The target was the excinuclease Cho from Bacillus.

Target sequence: MIHITLPTNYKTAKPRDVKNRKEYDKPGVYVFFNSDDTALYVGKSVSFKRRFCVHAANSPFFREASYVRLYEMDTDYERDIYETEMIRQFDPLFNKAKQFHRQVEIEQELAEIKDNAQQLIEEINELRDELNALYDEADAAVVTGDRTDVDGGSGSLEKLGEVLYIDRRISELRAELARLYRKKQILIAKRN

Starting minibinder sequence: SLSRAEIDQLIQMVLRMQRENSEKRNRAFDEAADTDDADAADDAAGGSSEAQALIEILIALLS

Predicted structure:
């Protein structure tokens, strides 16, 4: 098993200073800690300064943090690898909470898909029954040879139009069902 | 130009072809509903190219 050694070259700073000073306009990975040295959040950015401005406005851990570690890293590849490894090693509280919230959202979307798919299946089955009735009427007319059915104002052309309309509606609903099943597969893959 | 009787024969042929295709697509749909299979649902949404060609001929004749 390959272990990634964390860099030892980092700077410790106060979060407020990072958002306010140009010297922190640098790329890398950062870790927020509270006064008990508990890891609160791990993230990455092309600019610590710019990212911390967003955190100050939007992130509850920004005010809870006592200090932050800044690991300067120049490439996207390094930042991706080390962010993942630092999340694994520090097990930060707010990354864990964010992951849980996303899992709840995925489960809610899966439940909506299940409900919508069931509604589509029910509507399709109703239309199948109507279509079968139209076909049975057409078949009965051929078997009996009843000329009044053929020559009536509701003749074979009107029957064909009704069949084609219902068949098109069924096809559209089945295509929508296929789209729901594809979305389901994507969400299941994200549930890791 | 085709007689009324010939047009009615074409319509009956299209109806029979559509019914056969519908039964095939219903089997694919029943599998899709059992297994949540997107490819099977797409197969059930498709139509017959042969029946569609005859329908287009009928539309041209009736226009």

All structures and binding changes described here were predicted by computation, not observed in experiments.

## Mutant 1

Under L15F/Q18Y/A44L, the interface was predicted to become far weaker. In binder helix 1, Phe15 reached target Tyr135 but left Val163, while Tyr18 hydrogen-bonded to target Asp167 in place of Gln18's backbone bond to Tyr135. In helix 2, Leu44 lost alanine's hold on target Arg174. Added bulk may have disturbed the fit. The starting design remained the baseline, the best design so far, into which only improving mutants were carried.

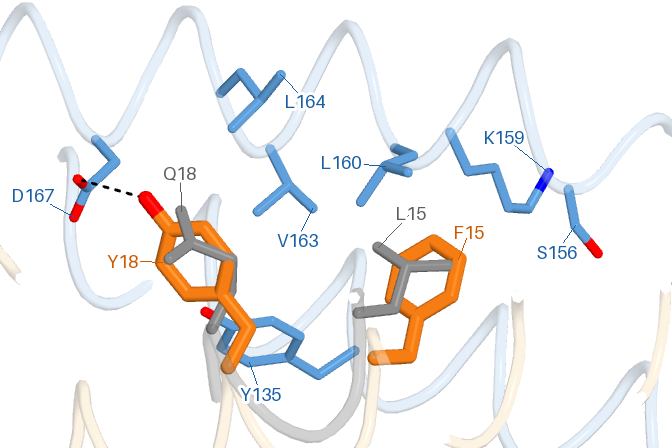
L15F/Q18Y, with old side chains in gray, new ones in orange, and target residues including Tyr135, Leu160 and Asp167 in blue. The close-ups each come from a single predicted structure, whose polar contacts are dashed; the text follows the consensus of the predictions, so the two can differ.

## Mutant 2

R19K/F29D/D39Y was expected to weaken the complex. Binder Phe29 had rested against target Ile121, Ile124, Arg174 and Leu177, whereas Asp29 only formed a salt bridge with Arg174. Binder Tyr39 took over that largely hydrophobic patch from helix 2, apparently without making up the loss. Binder Lys19 kept arginine's salt bridge to target Asp139 but not to Asp136.

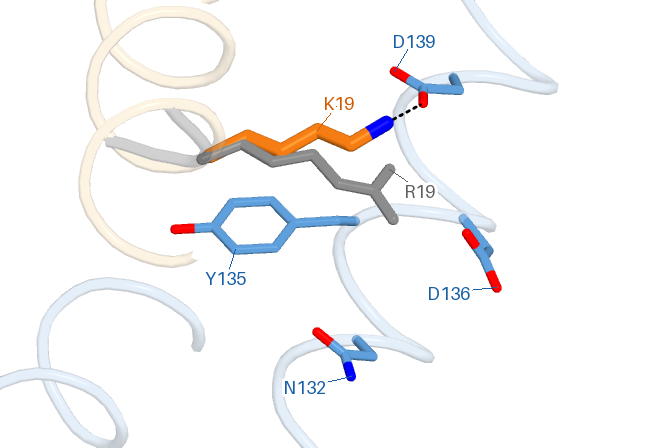
R19K beside target Tyr135, Asp136 and Asp139.

## Mutant 3

Next to the baseline, the F29A mutant was predicted to bind worse. Alanine still touched target Arg174 but could not reach Ile121, Ile124 or Leu177. This lone swap isolated the value of binder Phe29, which probably lay in burying nonpolar surface beneath its ring.

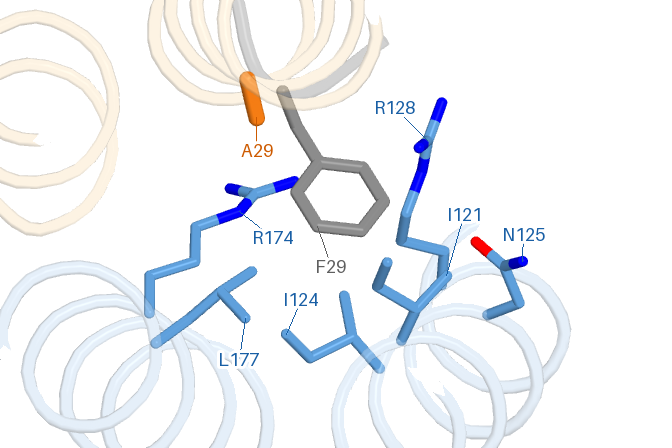
F29A among target Ile121, Ile124, Arg174 and Leu177.

## Mutant 4

I11W/S22I/I55V gave a binder predicted to be looser than the baseline. In helix 1, Trp11 kept target Leu157 and Leu160 but lost Ser156, while Ile22 pressed against target Leu131, Tyr135 and Asp167, where serine had made little contact. In helix 3, Val55 kept target Leu164 and added Leu160. Binder Leu15 also left target Val163, so the large indole may have displaced its neighbors, though it was not tested alone.

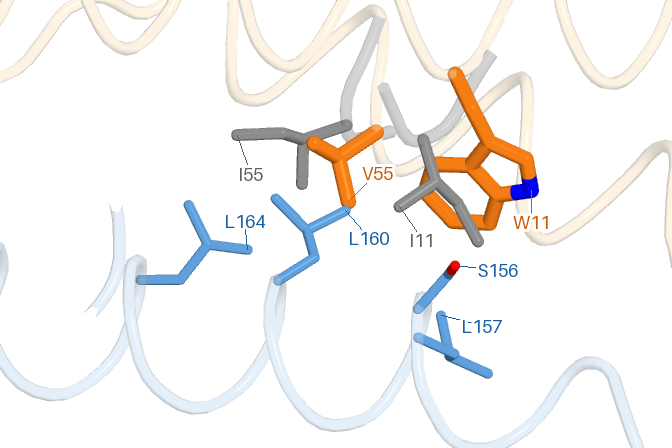
I11W/I55V with target Ser156, Leu157, Leu160 and Leu164.

## Mutant 5

Under D8I, the modelled interface became neither stronger nor weaker. Near the start of binder helix 1, a hydrogen bond to target Ser156 gave way to contact with Gly153. That bond therefore seemed replaceable, but the swap was not kept.

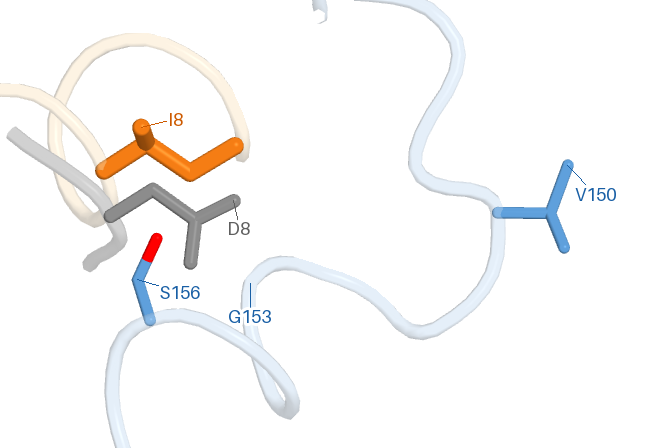
D8I near target Val150, Gly153 and Ser156.

## Mutant 6

D36G was expected to strengthen the complex. In the loop between binder helices 1 and 2, Asp36 had touched target Tyr181 and paired with Lys184, which glycine merely grazed. Those losses did not explain the gain, but glycine's flexibility may have let the helices settle differently. Elsewhere, binder Gln18 switched from target Tyr135 and Leu164 to Asp167, and binder Gln52 and Ile55 reached target Leu164 and Leu160, respectively. D36G became the baseline.

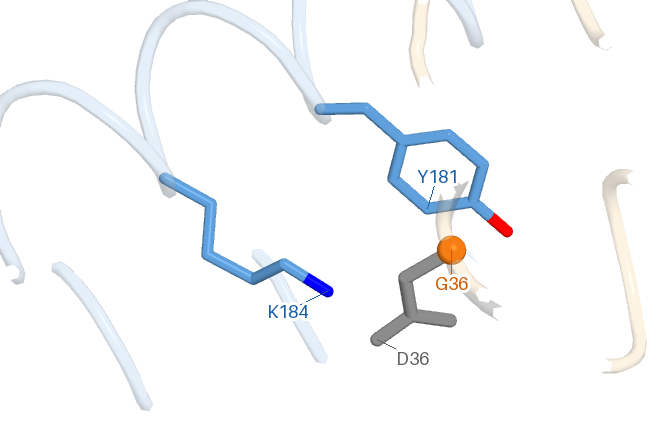
D36G beside target Tyr181 and Lys184.

## Mutant 7

Next to the new baseline, R4W/R19Y/A33F was predicted to bind far worse. Binder Arg4 had hydrogen-bonded to the backbone of target Val150, binder Arg19 had paired with target Asp136 and Asp139, and binder Ala33 had touched target Ile121. The mutant could not be placed reliably, so its contacts were unknown. Removing the positive charge opposite the aspartates was one plausible cost.

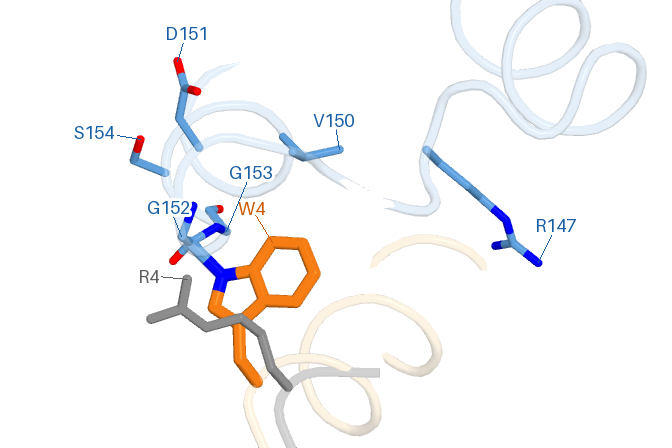
R4W with target Arg147, Val150, Asp151 and Gly152.

## Mutant 8

With D42Q/A44D/I59G, computed binding was looser than the baseline's. Binder Gln42 reduced a salt bridge with target Arg182 to a hydrogen bond, and binder Asp44 lost alanine's contact with target Arg174 despite its complementary charge. Gly59 gave up a faint contact with target Leu157 and may have destabilized binder helix 3, since glycine favors helices poorly.

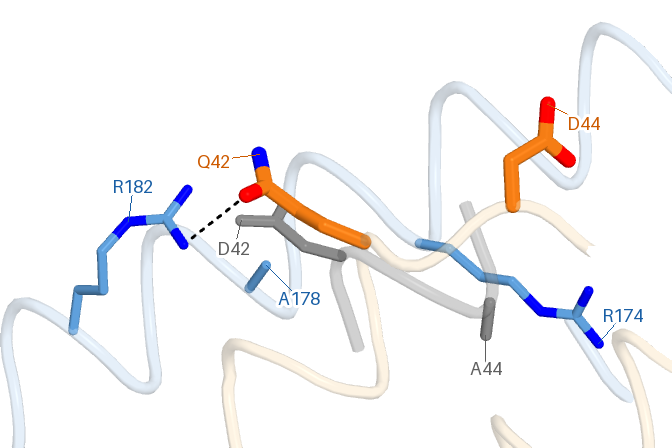
D42Q/A44D with target Arg174, Ala178 and Arg182.

## Mutant 9

Under F29L/D30E/A45T, the predicted interface became far weaker. Of the target patch that phenylalanine had covered, binder Leu29 retained only Ile124. Binder Glu30 preserved the salt bridge to target Arg128. In helix 2, Thr45 lost alanine's backbone hydrogen bond to target Ser171 and its packing against Arg174 and Ala175. The swaps at 29 and 45 were thus the likelier causes.

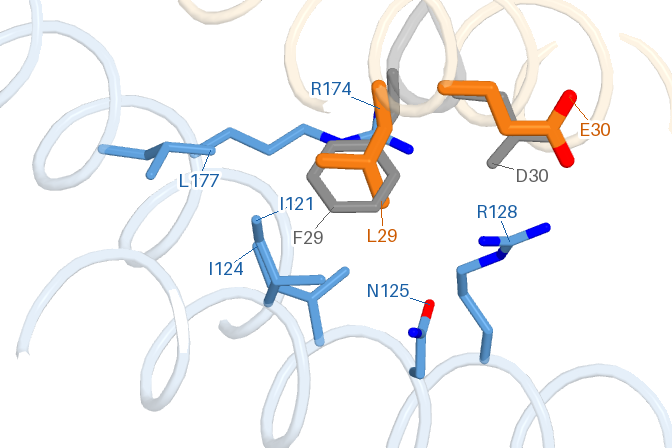
F29L/D30E with target Ile121, Ile124, Arg128 and Arg174.

## Mutant 10

Q18R/A44Y/Q52N was expected to weaken the complex greatly. Binder Arg18 turned a hydrogen bond with target Asp167 into a salt bridge, while the shorter Asn52 left target Leu164. Binder Tyr44 still touched target Arg174, but its neighbors Ala41 and Ala45 lost target Tyr181 and Ser171, respectively, suggesting that the ring pushed helix 2 away.

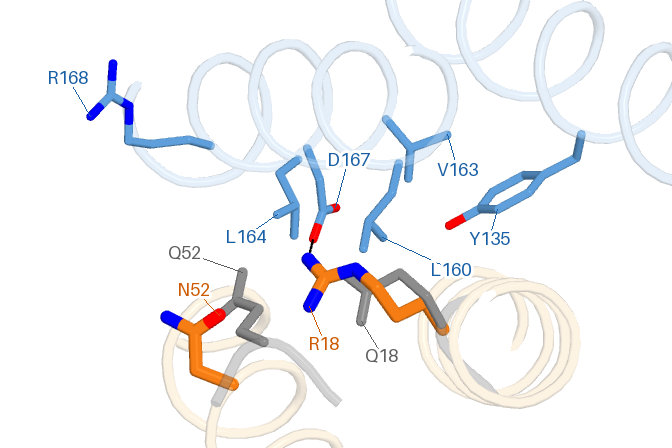
Q18R/Q52N near target Tyr135, Leu164 and Asp167.

## Mutant 11

Next to the baseline, A38P/D42E/I55V was predicted to bind about equally well. Binder Pro38 added target Gln185 to alanine's contacts with Tyr181 and Arg182. However, binder Glu42 lost the salt bridge to target Arg182, and binder Val55 lost target Leu160. Gains and losses may have cancelled, and the baseline stood.

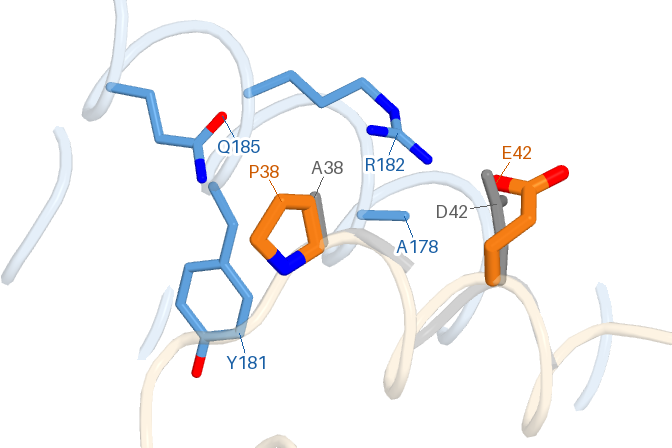
A38P/D42E with target Ala178, Tyr181, Arg182 and Gln185.

## Mutant 12

S22F left predicted binding on par with the baseline. Midway along binder helix 1, serine had only brushed target Leu131 and Tyr135, whereas phenylalanine lay against both and Arg128. Binder helix 3 meanwhile lost some contact with target Leu160 and Leu164. The site evidently had room for a ring, but filling it brought no net benefit.

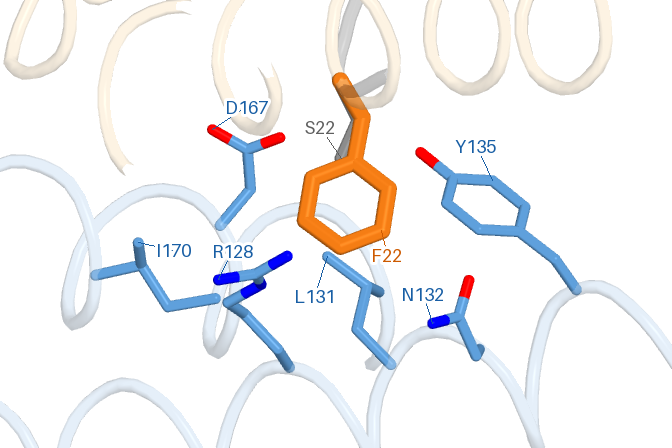
S22F among target Arg128, Leu131 and Tyr135.

## Mutant 13

Under A32S/E56Q/I59L, the interface was predicted to become weaker. None of the new side chains held steady contact with the target. Binder Ala32 and Ile59 had been marginal contacts anyway, but Glu56 in helix 3 had formed a salt bridge with target Arg168. Neutralizing it was the most apparent cost, though no single swap confirmed this.

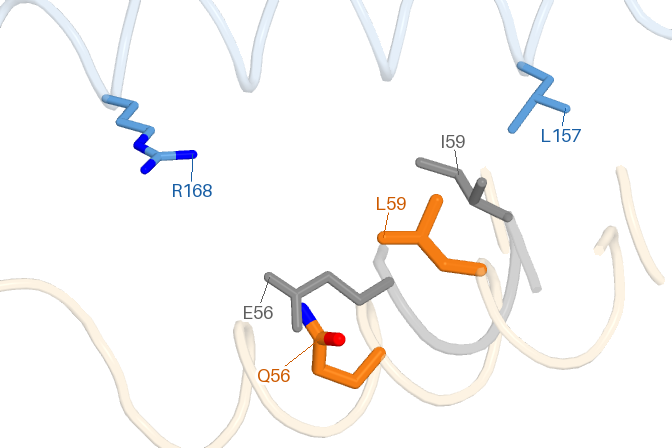
E56Q/I59L with target Leu157 and Arg168.

## Mutant 14

N26Q was expected to weaken the complex sharply. In binder helix 1, Asn26 had hydrogen-bonded to target Arg128 and Arg174. Glutamine still lay against Arg128 but bonded to neither. Because the residues differ by just a methylene group, the site appeared to demand an amide at exactly the reach of asparagine.

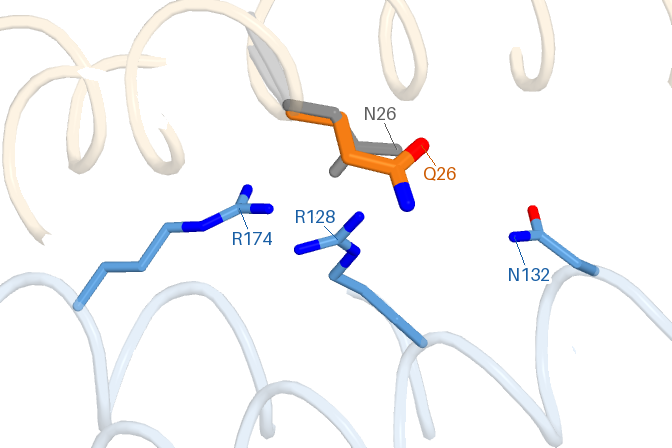
N26Q with target Arg128, Asn132 and Arg174.

## Mutant 15

The D8P mutant was predicted to bind about as well as the baseline. In this background, binder Asp8 had only skimmed target Gly152, Gly153 and Ser156, and proline made similarly slight contact with target Thr148. As with D8I, the position seemed to contribute little.

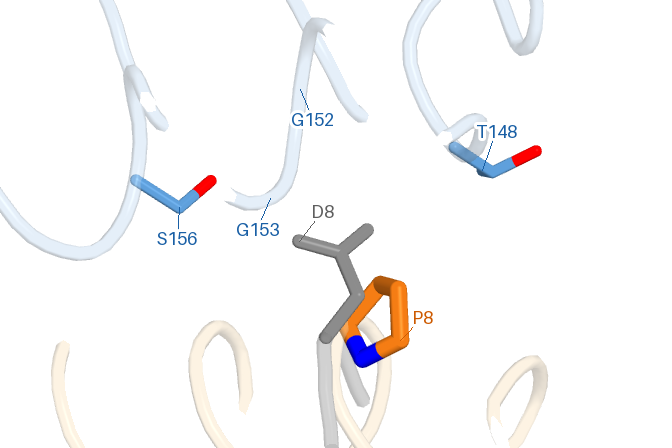
D8P near target Thr148, Gly152, Gly153 and Ser156.

## Mutant 16

Q12E/R19K/A38Q gave a binder predicted to be far looser than the baseline. Binder Glu12 gained a salt bridge to target Arg147, and binder Gln38 a hydrogen bond to the backbone of target Ala178, but Lys19 again missed target Asp136. Binder Asn26 also lost its bond to target Arg128, and binder Phe29 left target Ile121 and Ile124. Disturbing these anchors probably outweighed the new polar contacts.

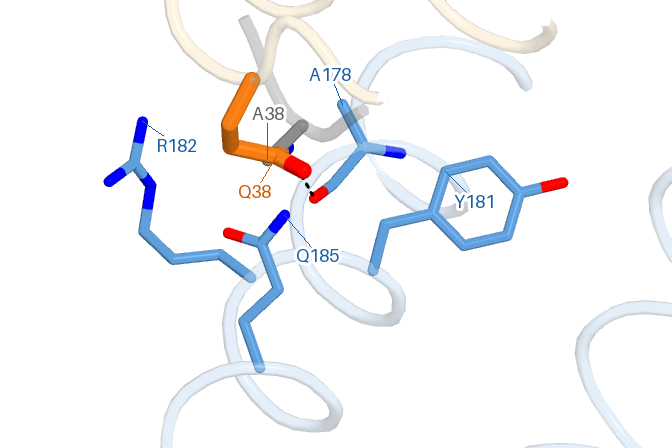
A38Q with target Ala178, Tyr181, Arg182 and Gln185.

## Mutant 17

Under V14I/A33V/A38P, the modelled interface became stronger. Binder Ile14 settled against target Leu160, which valine had scarcely reached, and binder Val33 kept alanine's contact with target Ile121. Binder Pro38 extended its packing from target Tyr181 and Arg182 to Ala178 and Gln185. Modest nonpolar additions plausibly improved the fit, although no one swap could be credited. All three entered the baseline.

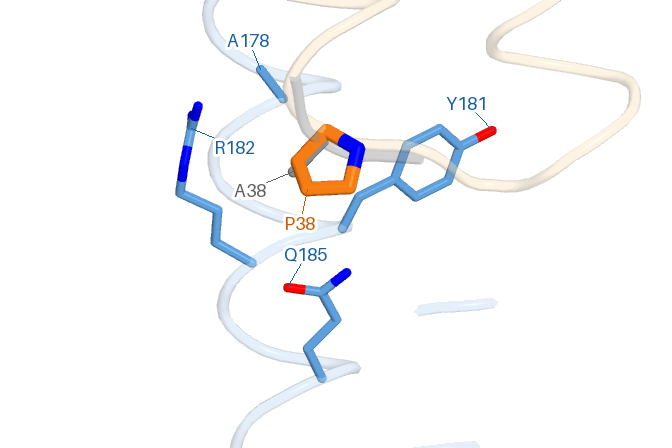
A38P with target Ala178, Tyr181, Arg182 and Gln185.

## What the predictions favored

The best design, V14I/A33V/D36G/A38P, was predicted to bind far better than the start, with a confidently modelled interface.

Final sequence: SLSRAEIDQLIQMILRMQRENSEKRNRAFDEAVDTGDPDAADDAAGGSSEAQALIEILIALLS

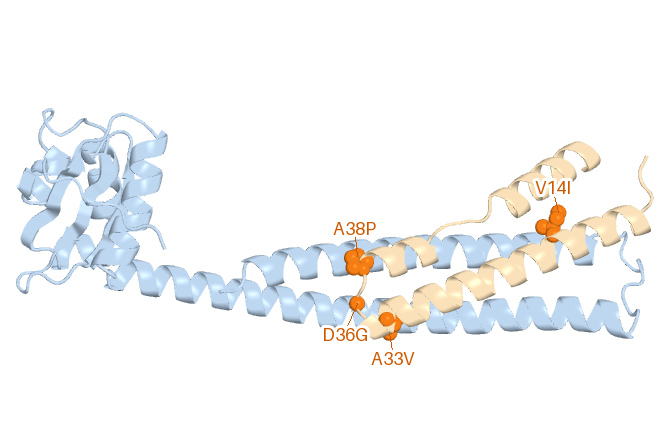
The final complex, with the target in pale blue, the binder in pale orange and side chains changed from the start as orange spheres.

The clearest preferences came from single swaps in the binder. The predictions favored the short amide of Asn26 between target Arg128 and Arg174, the large ring of Phe29 on the target patch around Ile121 and Ile124, and glycine at loop position 36. Binder positions 8 and 22 could be changed without gain or loss.

Combined swaps gave less certain guidance. They favored moderate nonpolar side chains at binder positions 11, 14 and 15 around target Leu160, valine at 33 against target Ile121, and proline at 38 against target Tyr181. They also supported keeping small alanines at binder positions 44 and 45, and keeping binder Arg19, Asp42 and Glu56 opposite their charged target partners.

The changes to avoid, by these predictions, were lengthening binder Asn26, shrinking Phe29 and, more tentatively, crowding positions 44 and 45 or replacing Arg19, even with lysine.